# Fitting a minibinder to a strand edge and its surrounding loops

An exposed protein strand poses a double chemical problem: its backbone needs precisely placed hydrogen-bond partners, while the side chains around it mix greasy patches with charges. That is the site offered here by a ChsH2 rubredoxin-like zinc ribbon domain-containing protein from Alphaproteobacteria. The binder is a 77-residue miniprotein.

Target sequence: MTEEVHELFQAGGTEQLPDNPALIGGVCKECGYVFFPMQTYGCEKCGSTELSPKTLTGRGTLIASAFVHMPVGTPRDTPFLVGSIQTEDGAILRSVLEAPDDAMLIPGMSMITKLVPETRPNHGPQDLRFIPVED

Starting binder: SDNWRVESRIIDENGIVLEEEVEEGVDADEALRELFGDDEEALRVFRQVLEDMSTFLLPIENGLYRFSRFRRLPPSQ

The predicted pose of the binder on its target:
């Protein structure tokens, strides 16, 4: 039995970083539950295994955020900002945020995905963030 | 008392699962400490917004991601 493998997000290739990459999530064909990332083990809401990939727009609304000063495991540069994002596609997820030095992130702000270069050895060339969008 | 199922995975950007663990009947606060350690402010913030089904996808060292899914379990019968 072969397990399917799905990318987390649409990458922009080796030298090109797309401005607002889409996310590769999933949807339950039986109940319509939308989730991220894609997985094939079963719908968390109804238990159906009838799941299919769904491209999420990478847009959402900030619900909450907190600086993380003491993460478990091998440290990243600290503090770093983690937020809870209500995606417009329905899924709620928590991931790393990025904001300019003097920007304030508050609940209700519009957020979009961004890929940043990853320079650590033995890593892929890009990493995922959510950043605020000005209206 | 808190009664949660927590699915934890280490995955790469292609979705390949390198490690996986599932625990049931766990305290949400203890499970959140697996993500945030002794960071009391982060623990408080994310505990307050924890939904019946909540997903975390946090980058970790070496280009990998920690995926954690919290699901509130019904009371035992």
């Amino acid at each position: 039995m072969t397990e399917e493998v799905h990318e987390l997000f649409q990458a922009g290739g080796t030298e090109q970083l797309p401005d607002n990459p889409a996310l590769i999530g999933g949807v339950c064909k039986e109940c319509g539950y939308v989730f991220f990332p894609m997985q094939t083990y079963g719908c968390e809401k109804c238990g159906s295994t009838e799941l299919s990939p769904k491209t999420l727009t990478g847009r959402g609304t900030l619900i909450a955020s907190a600086f993380v000063h003491m993460p478990v495991g091998t440290p990243r540069d600290t503090p770093f900002l983690v937020g809870s994002i209500q995606t417009e596609d329905g899924a709620i997820l928590r991931s790393v945020l990025e904001a300019p030095d003097d920007a304030m992130l508050i609940p209700g702000m519009s957020m979009i995905t961004k890929l940043v270069p990853e320079t650590r050895p033995n890593h892929g060339p890009q990493d995922l963030r959510f950043i605020p969008v000005e209206d | 008392s808190d009664n949660w199922r927590v699915e934890s995975r280490i995955i790469d950007e292609n979705g390949i699962v390198l490690e996986e663990e599932v625990e049931e009947g766990v305290d949400a606060d203890e499970a959140l400490r697996e993500l945030f350690g002794d960071d009391e402010e982060a623990l408080r913030v994310f505990r307050q917004v924890l939904e019946d089904m909540s997903t975390f996808l946090l980058p970790i060292e070496n280009g990998l991601y920690r995926f954690s899914r919290f699901r509130r379990l019904p009371p035992s019968q």

Every structure here is computed, and every effect on binding is a judgment drawn from a predicted interface, with nothing measured. Each round mutates the parent sequence, the best binder so far, which carries on unchanged unless a variant beats it.

## Round 1: Positions 55, 57 and 62

Mutating threonine 55 to glutamine, leucine 57 to aspartate and asparagine 62 to tyrosine is predicted to diminish binding. In the parent, Thr55 and Leu57 pair with the backbone of target Arg94, and Leu57 rests on target Phe36. The variant cannot be placed reliably, perhaps because aspartate brings charge to a greasy contact.

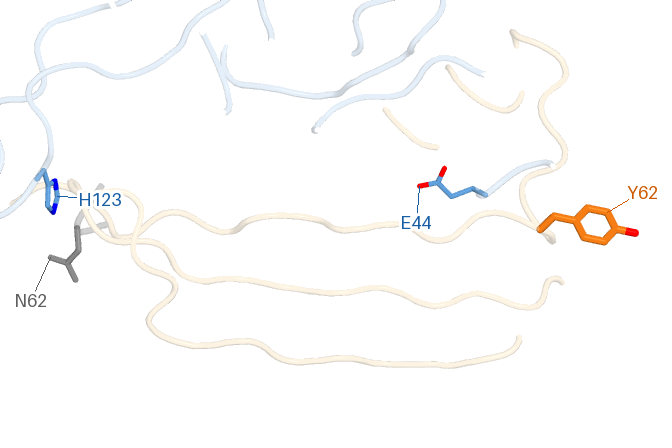
Asparagine 62 to tyrosine, overlaid on the parent pose near target Glu44 and His123, with the old side chain gray, the new orange and target residues blue. These views use one predicted model apiece and draw its polar contacts as dashes; the text counts only contacts that most of the models share.

## Round 2: Positions 20, 59 and 65

With glutamate 20 to leucine, proline 59 to tyrosine and tyrosine 65 to valine, the design underperforms in silico. No dependable docking emerges. Tyrosine may be too bulky for Pro59's place against target Arg76 and Val96, and valine cannot supply Tyr65's hydrogen bond to target Asp127.

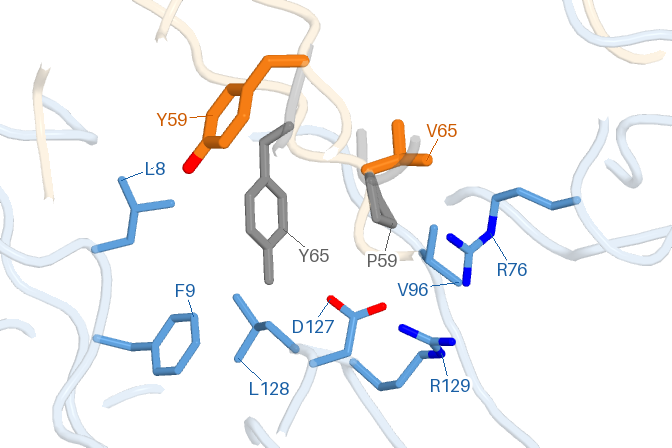
Tyrosine 65 to valine and proline 59 to tyrosine, overlaid on the parent pose near target Leu8, Arg76, Val96 and Asp127.

## Round 3: Positions 38, 49 and 60

Aspartate 38 to tyrosine, valine 49 to isoleucine and isoleucine 60 to glutamine leave predicted binding about level. Tyr38 finds no lasting partner, while Ile49 still meets target Ala64. Position 60 loses its backbone hydrogen bond to target Arg120 at no evident net cost.

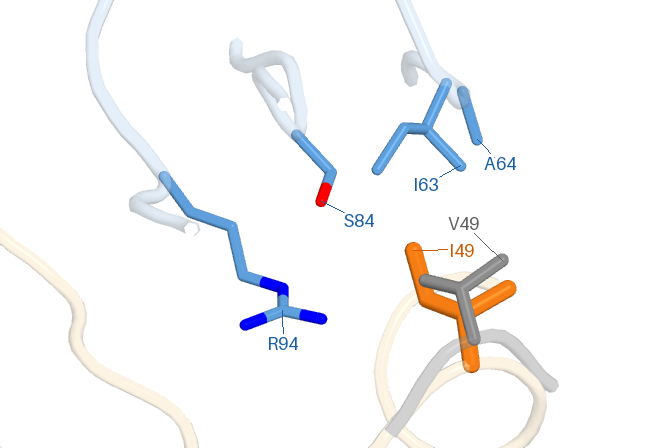
Valine 49 to isoleucine beside target Ile63, Ala64 and Arg94.

## Round 4: Positions 16 and 38

The modelled interface holds steady after two loop mutations, isoleucine 16 to glutamate and aspartate 38 to glutamate. Glu16 still leans on target Val5, and Glu38 only grazes target Met70. A new hydrogen bond from binder Glu13 to target Gly124 may offset backbone bonds lost nearby.

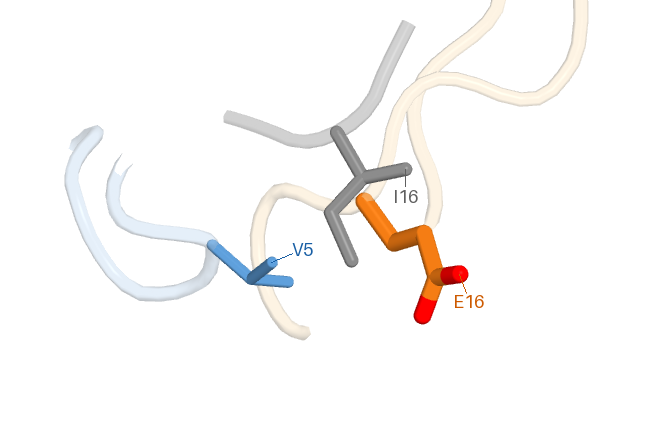
Isoleucine 16 to glutamate beside target Val5.

## Round 5: Positions 36 and 45

Changing phenylalanine 36 to arginine and valine 45 to leucine gives a design predicted to bind worse. The original helix residues cover target Val68 and Ala66, respectively. The variant's placement is uncertain, but these nonpolar surfaces probably offer little to a charged arginine.

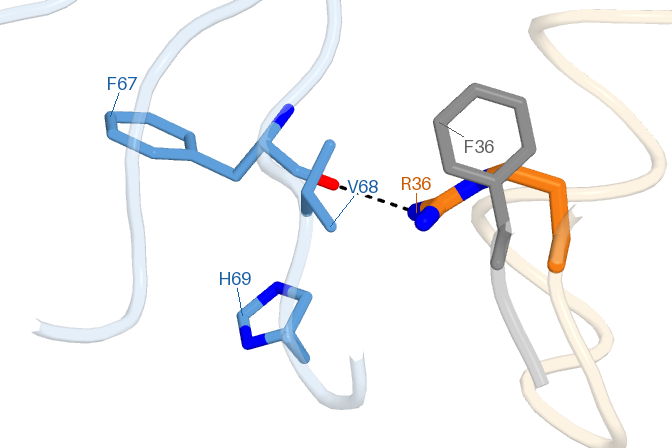
Phenylalanine 36 to arginine beside target Phe67, Val68 and His69.

## Round 6: Positions 14, 46 and 63

After asparagine 14 to serine, phenylalanine 46 to leucine and glycine 63 to serine, the modelled interface deteriorates. The parent's Phe46 reaches from the second helix to target Ala66, Val82, Gly83 and Arg94. Leucine may fill that space poorly, though without a trustworthy pose the two loop mutations remain suspects too.

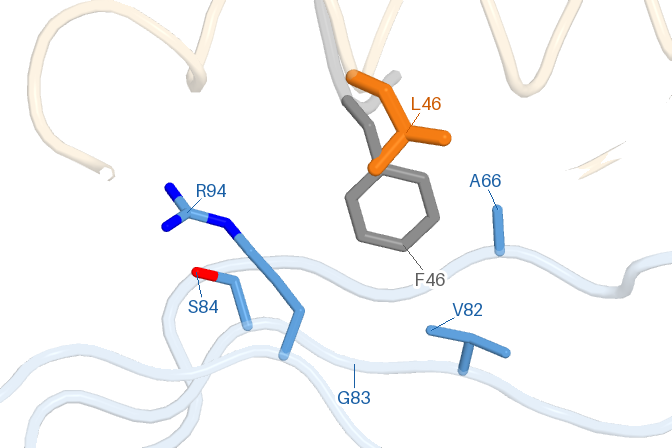
Phenylalanine 46 to leucine, overlaid on the parent pose near target Ala66, Val82 and Arg94.

## Round 7: Positions 16 and 60

Isoleucine 16 to arginine and isoleucine 60 to alanine are predicted to boost binding greatly. Ala60 keeps the backbone bond to target Arg120, while Arg16 only brushes target Val5. Binder Glu13 trades its bond with target Leu8 for contacts with target His123 and Gly124, and binder Thr55 gains a hydrogen bond to target Ile92.

A smaller residue at 60 may let the third strand settle, but neither mutation is tested alone. Both enter the parent sequence.

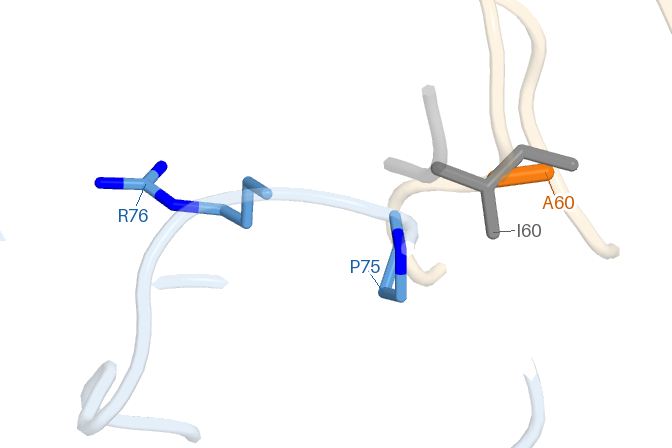
Isoleucine 60 to alanine beside target Pro75 and Arg76.

## Round 8: Positions 9, 38 and 53

With arginine 9 to tyrosine, aspartate 38 to glycine and methionine 53 to histidine, the variant outperforms its parent in silico. Position 9 still meets target Tyr41, now with an aromatic ring, and His53 retains target Tyr33, Glu44 and Lys45. Binder Phe36 newly reaches target Val82, and binder Asp39 settles against target His69, possibly helped by glycine's flexibility. All three mutations are carried forward.

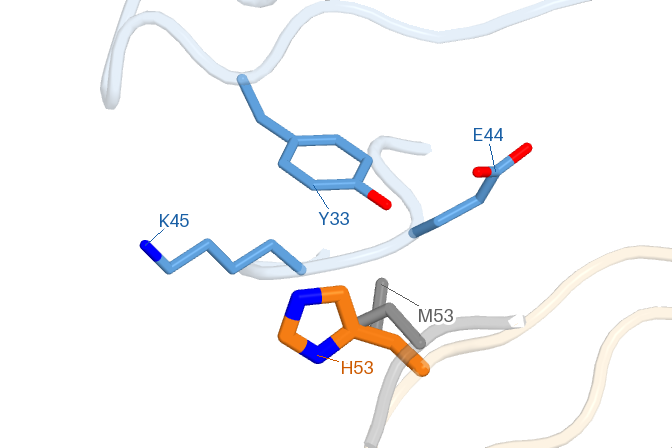
Methionine 53 to histidine beside target Tyr33, Glu44 and Lys45.

## Round 9: Positions 35 and 58

Leucine 35 to histidine and leucine 58 to glycine make the modelled interface deteriorate sharply. Leu35 is peripheral, but Leu58 lies against target Val82. That contact disappears and the binder shifts, plausibly because glycine both leaves a gap and loosens the pairing strand.

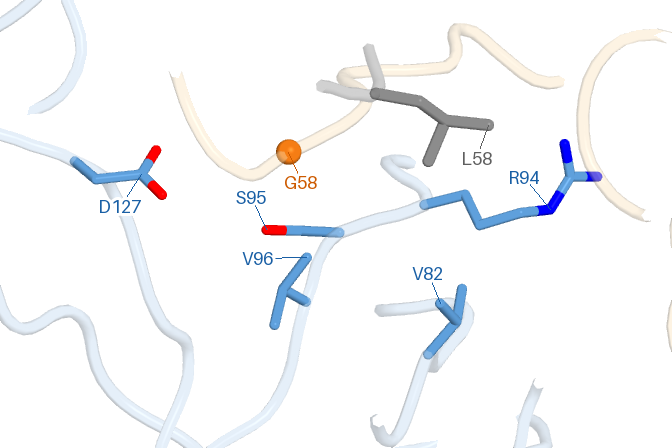
Leucine 58 to glycine beside target Val82, Ser95 and Asp127.

## Round 10: Positions 33 and 53

Arginine 33 to glutamine and histidine 53 to proline make little difference in silico, so neither is kept. Position 33 still only skims target Val72. Pro53 meets the same target residues as histidine, suggesting that this spot accepts varied shapes.

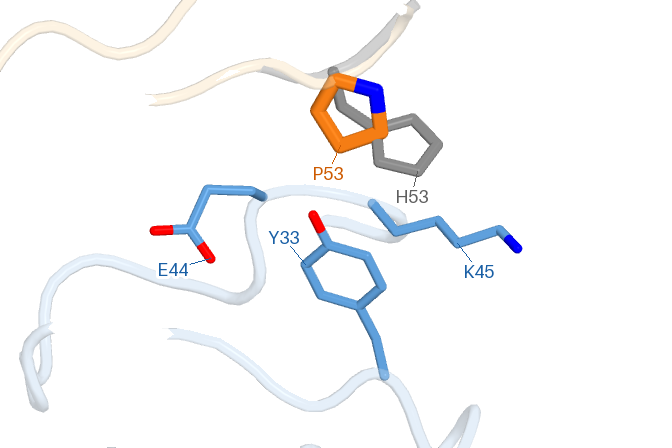
Histidine 53 to proline beside target Tyr33, Glu44 and Lys45.

## Round 11: Positions 13, 53 and 60

A variant combining glutamate 13 to alanine, histidine 53 to proline and alanine 60 to leucine is predicted to bind far worse. Ala13 contacts target Leu8 and Phe9 but gives up hydrogen bonds to target His123 and Gly124. Leu60 loses the bond to target Arg120. Since Pro53 is tolerated in round 10, the other two are likelier causes.

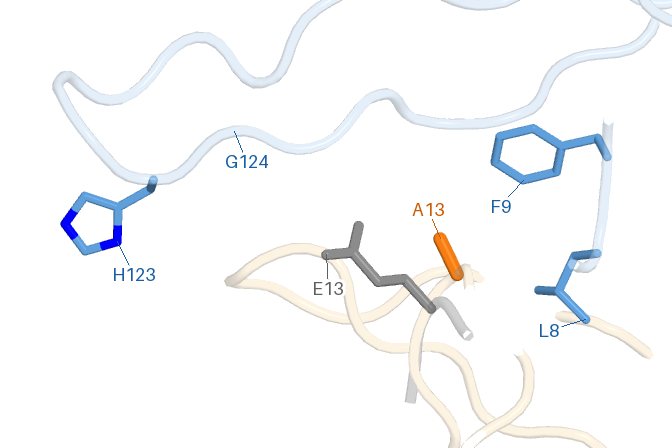
Glutamate 13 to alanine beside target Leu8, Phe9, His123 and Gly124.

## Round 12: Positions 41 and 59

Glutamate 41 to aspartate and proline 59 to alanine are predicted to diminish binding severely, leaving no credible pose. Glu41 hardly reaches the interface, whereas Pro59 nestles among target Arg76, Phe80 and Val96. Together with round 2, this suggests that proline's compact, rigid ring fits better than larger or smaller replacements.

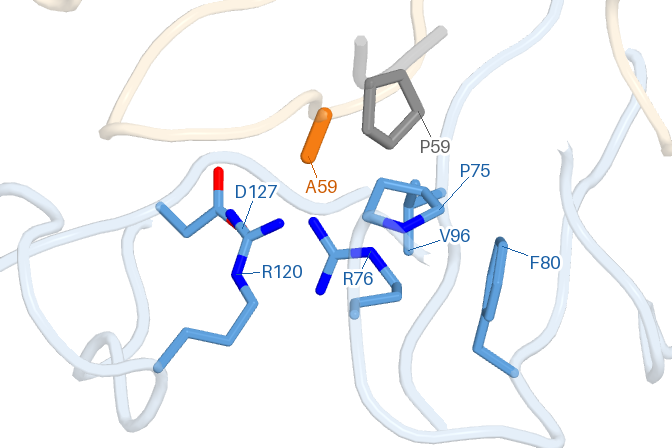
Proline 59 to alanine beside target Arg76, Phe80 and Val96.

## Round 13: Positions 14, 36 and 45

With asparagine 14 to valine, phenylalanine 36 to isoleucine and valine 45 to arginine, the design underperforms badly in silico. Its docking is unresolved. Isoleucine may fail to span target Val68 and Val82, and arginine may crowd target Ala66.

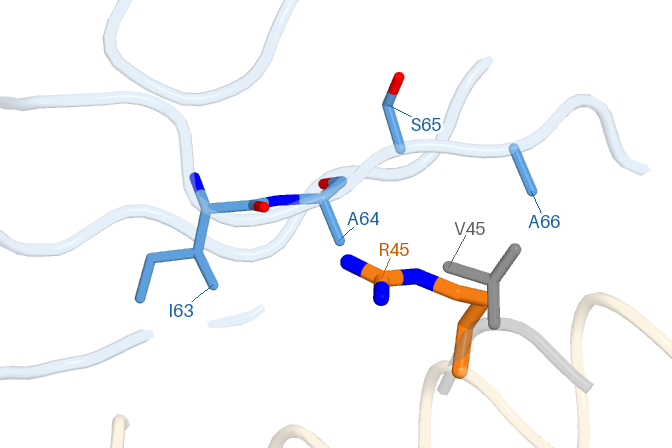
Valine 45 to arginine, overlaid on the parent pose near target Ala64, Ser65 and Ala66.

## Round 14: Positions 63 and 65

Glycine 63 to tyrosine and tyrosine 65 to arginine yield much worse predicted binding and no reliable placement. The parent's Tyr65 touches target Leu8 and hydrogen-bonds to target His123 and Asp127, a combination arginine probably cannot reproduce. A bulky residue at 63 could also strain the binder's loop.

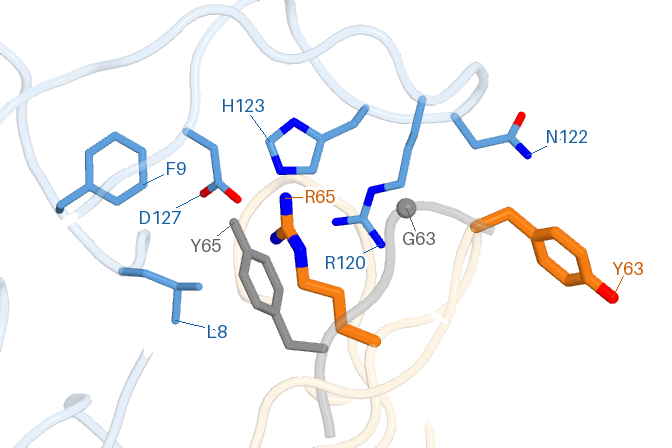
Tyrosine 65 to arginine and glycine 63 to tyrosine, overlaid on the parent pose near target Leu8, His123 and Asp127.

## Round 15: Positions 9 and 53

Reverting tyrosine 9 to arginine and histidine 53 to methionine is predicted to diminish binding. Met53 misses target Lys45, and binder Val17 loses target Tyr41. Because Gly38 stays, at least one of the two ring-bearing residues appears to contribute to round 8's gain.

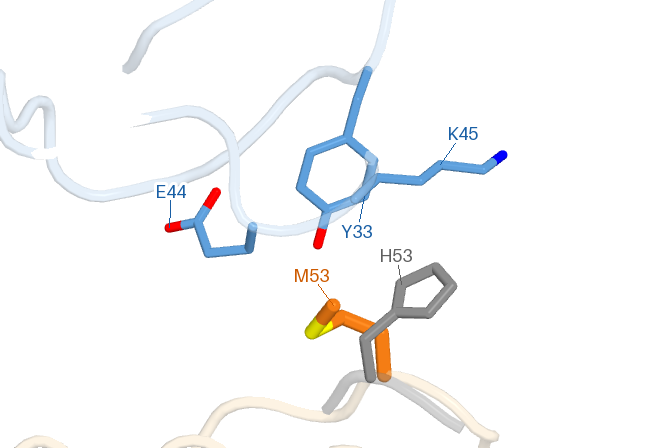
Histidine 53 to methionine beside target Tyr33, Glu44 and Lys45.

## Round 16: Positions 42 and 57

After alanine 42 to tryptophan and leucine 57 to tyrosine, the modelled interface deteriorates drastically. Ala42 sits near target Ala66, Phe67 and Val68, while Leu57 pairs with the target strand. Either larger ring could force the surfaces apart, though the pose is too uncertain to tell.

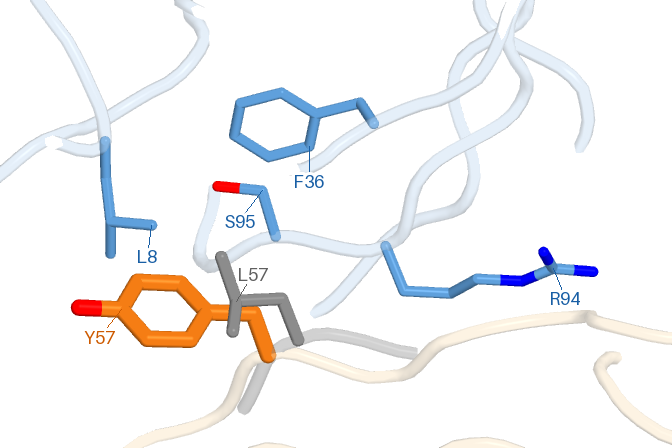
Leucine 57 to tyrosine beside target Phe36, Arg94 and Ser95.

## Round 17: Positions 38 and 39

Glycine 38 to valine and aspartate 39 to phenylalanine give a design predicted to bind far worse. Phe39 lies against target Phe67, Val68 and His69, but cannot replace aspartate's hydrogen bonds to the backbone of target His69 and Met70. Val38 makes no stable contact and may restrict the loop.

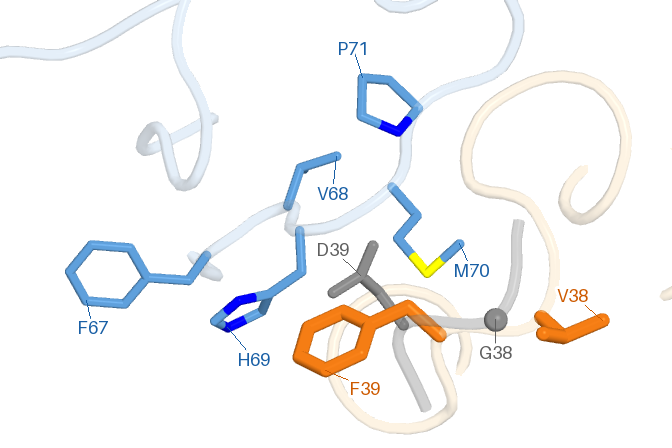
Aspartate 39 to phenylalanine and glycine 38 to valine beside target Val68, His69 and Met70.

## Round 18: Positions 16 and 57

With arginine 16 to lysine and leucine 57 to isoleucine, the variant underperforms in silico. Ile57 preserves the backbone bonds and the contact with target Phe36, while Lys16 only brushes target Val5. Contacts elsewhere are both gained and lost, leaving no clear explanation.

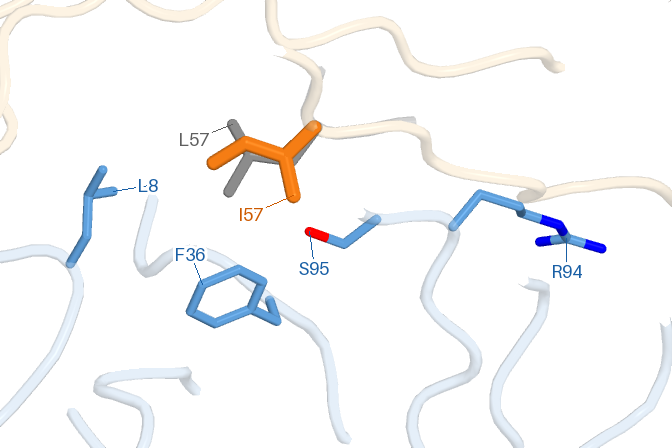
Leucine 57 to isoleucine beside target Phe36, Arg94 and Ser95.

## What this target wants

The best design comes from round 8 and is predicted to bind far better than the start, from which it differs by Tyr9, Arg16, Gly38, His53 and Ala60.

Final binder: SDNWRVESYIIDENGRVLEEEVEEGVDADEALRELFGGDEEALRVFRQVLEDHSTFLLPAENGLYRFSRFRRLPPSQ

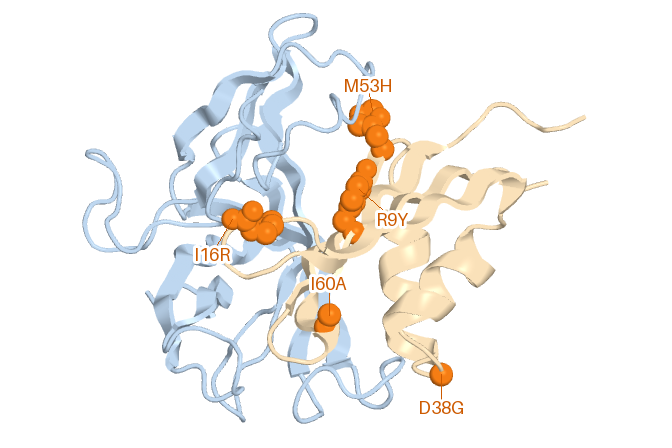
The final complex, with the target pale blue, the binder pale orange and side chains that differ from the start as orange spheres.

The predictions favor a binder strand that pairs with the target around Arg94 and presents Leu57, Leu58 and Pro59 to target Phe36, Val82 and Val96, followed by a small Ala60. On the binder's helices, they favor aromatic Phe36 and Phe46 and compact Val45 over the target's nonpolar patch. Around this core, binder Glu13, Asp39 and Tyr65 supply hydrogen bonds, while Tyr9 and His53 lay rings against target tyrosines.

Because mutations come in groups, these individual preferences are inferences. Binder positions 33 and 53 appear to allow some variety. The predictions argue against putting charge on the greasy contacts, adding bulk at binder positions 42, 57 or 63, trimming Leu58 or Pro59, and replacing hydrogen-bonding side chains with nonpolar ones.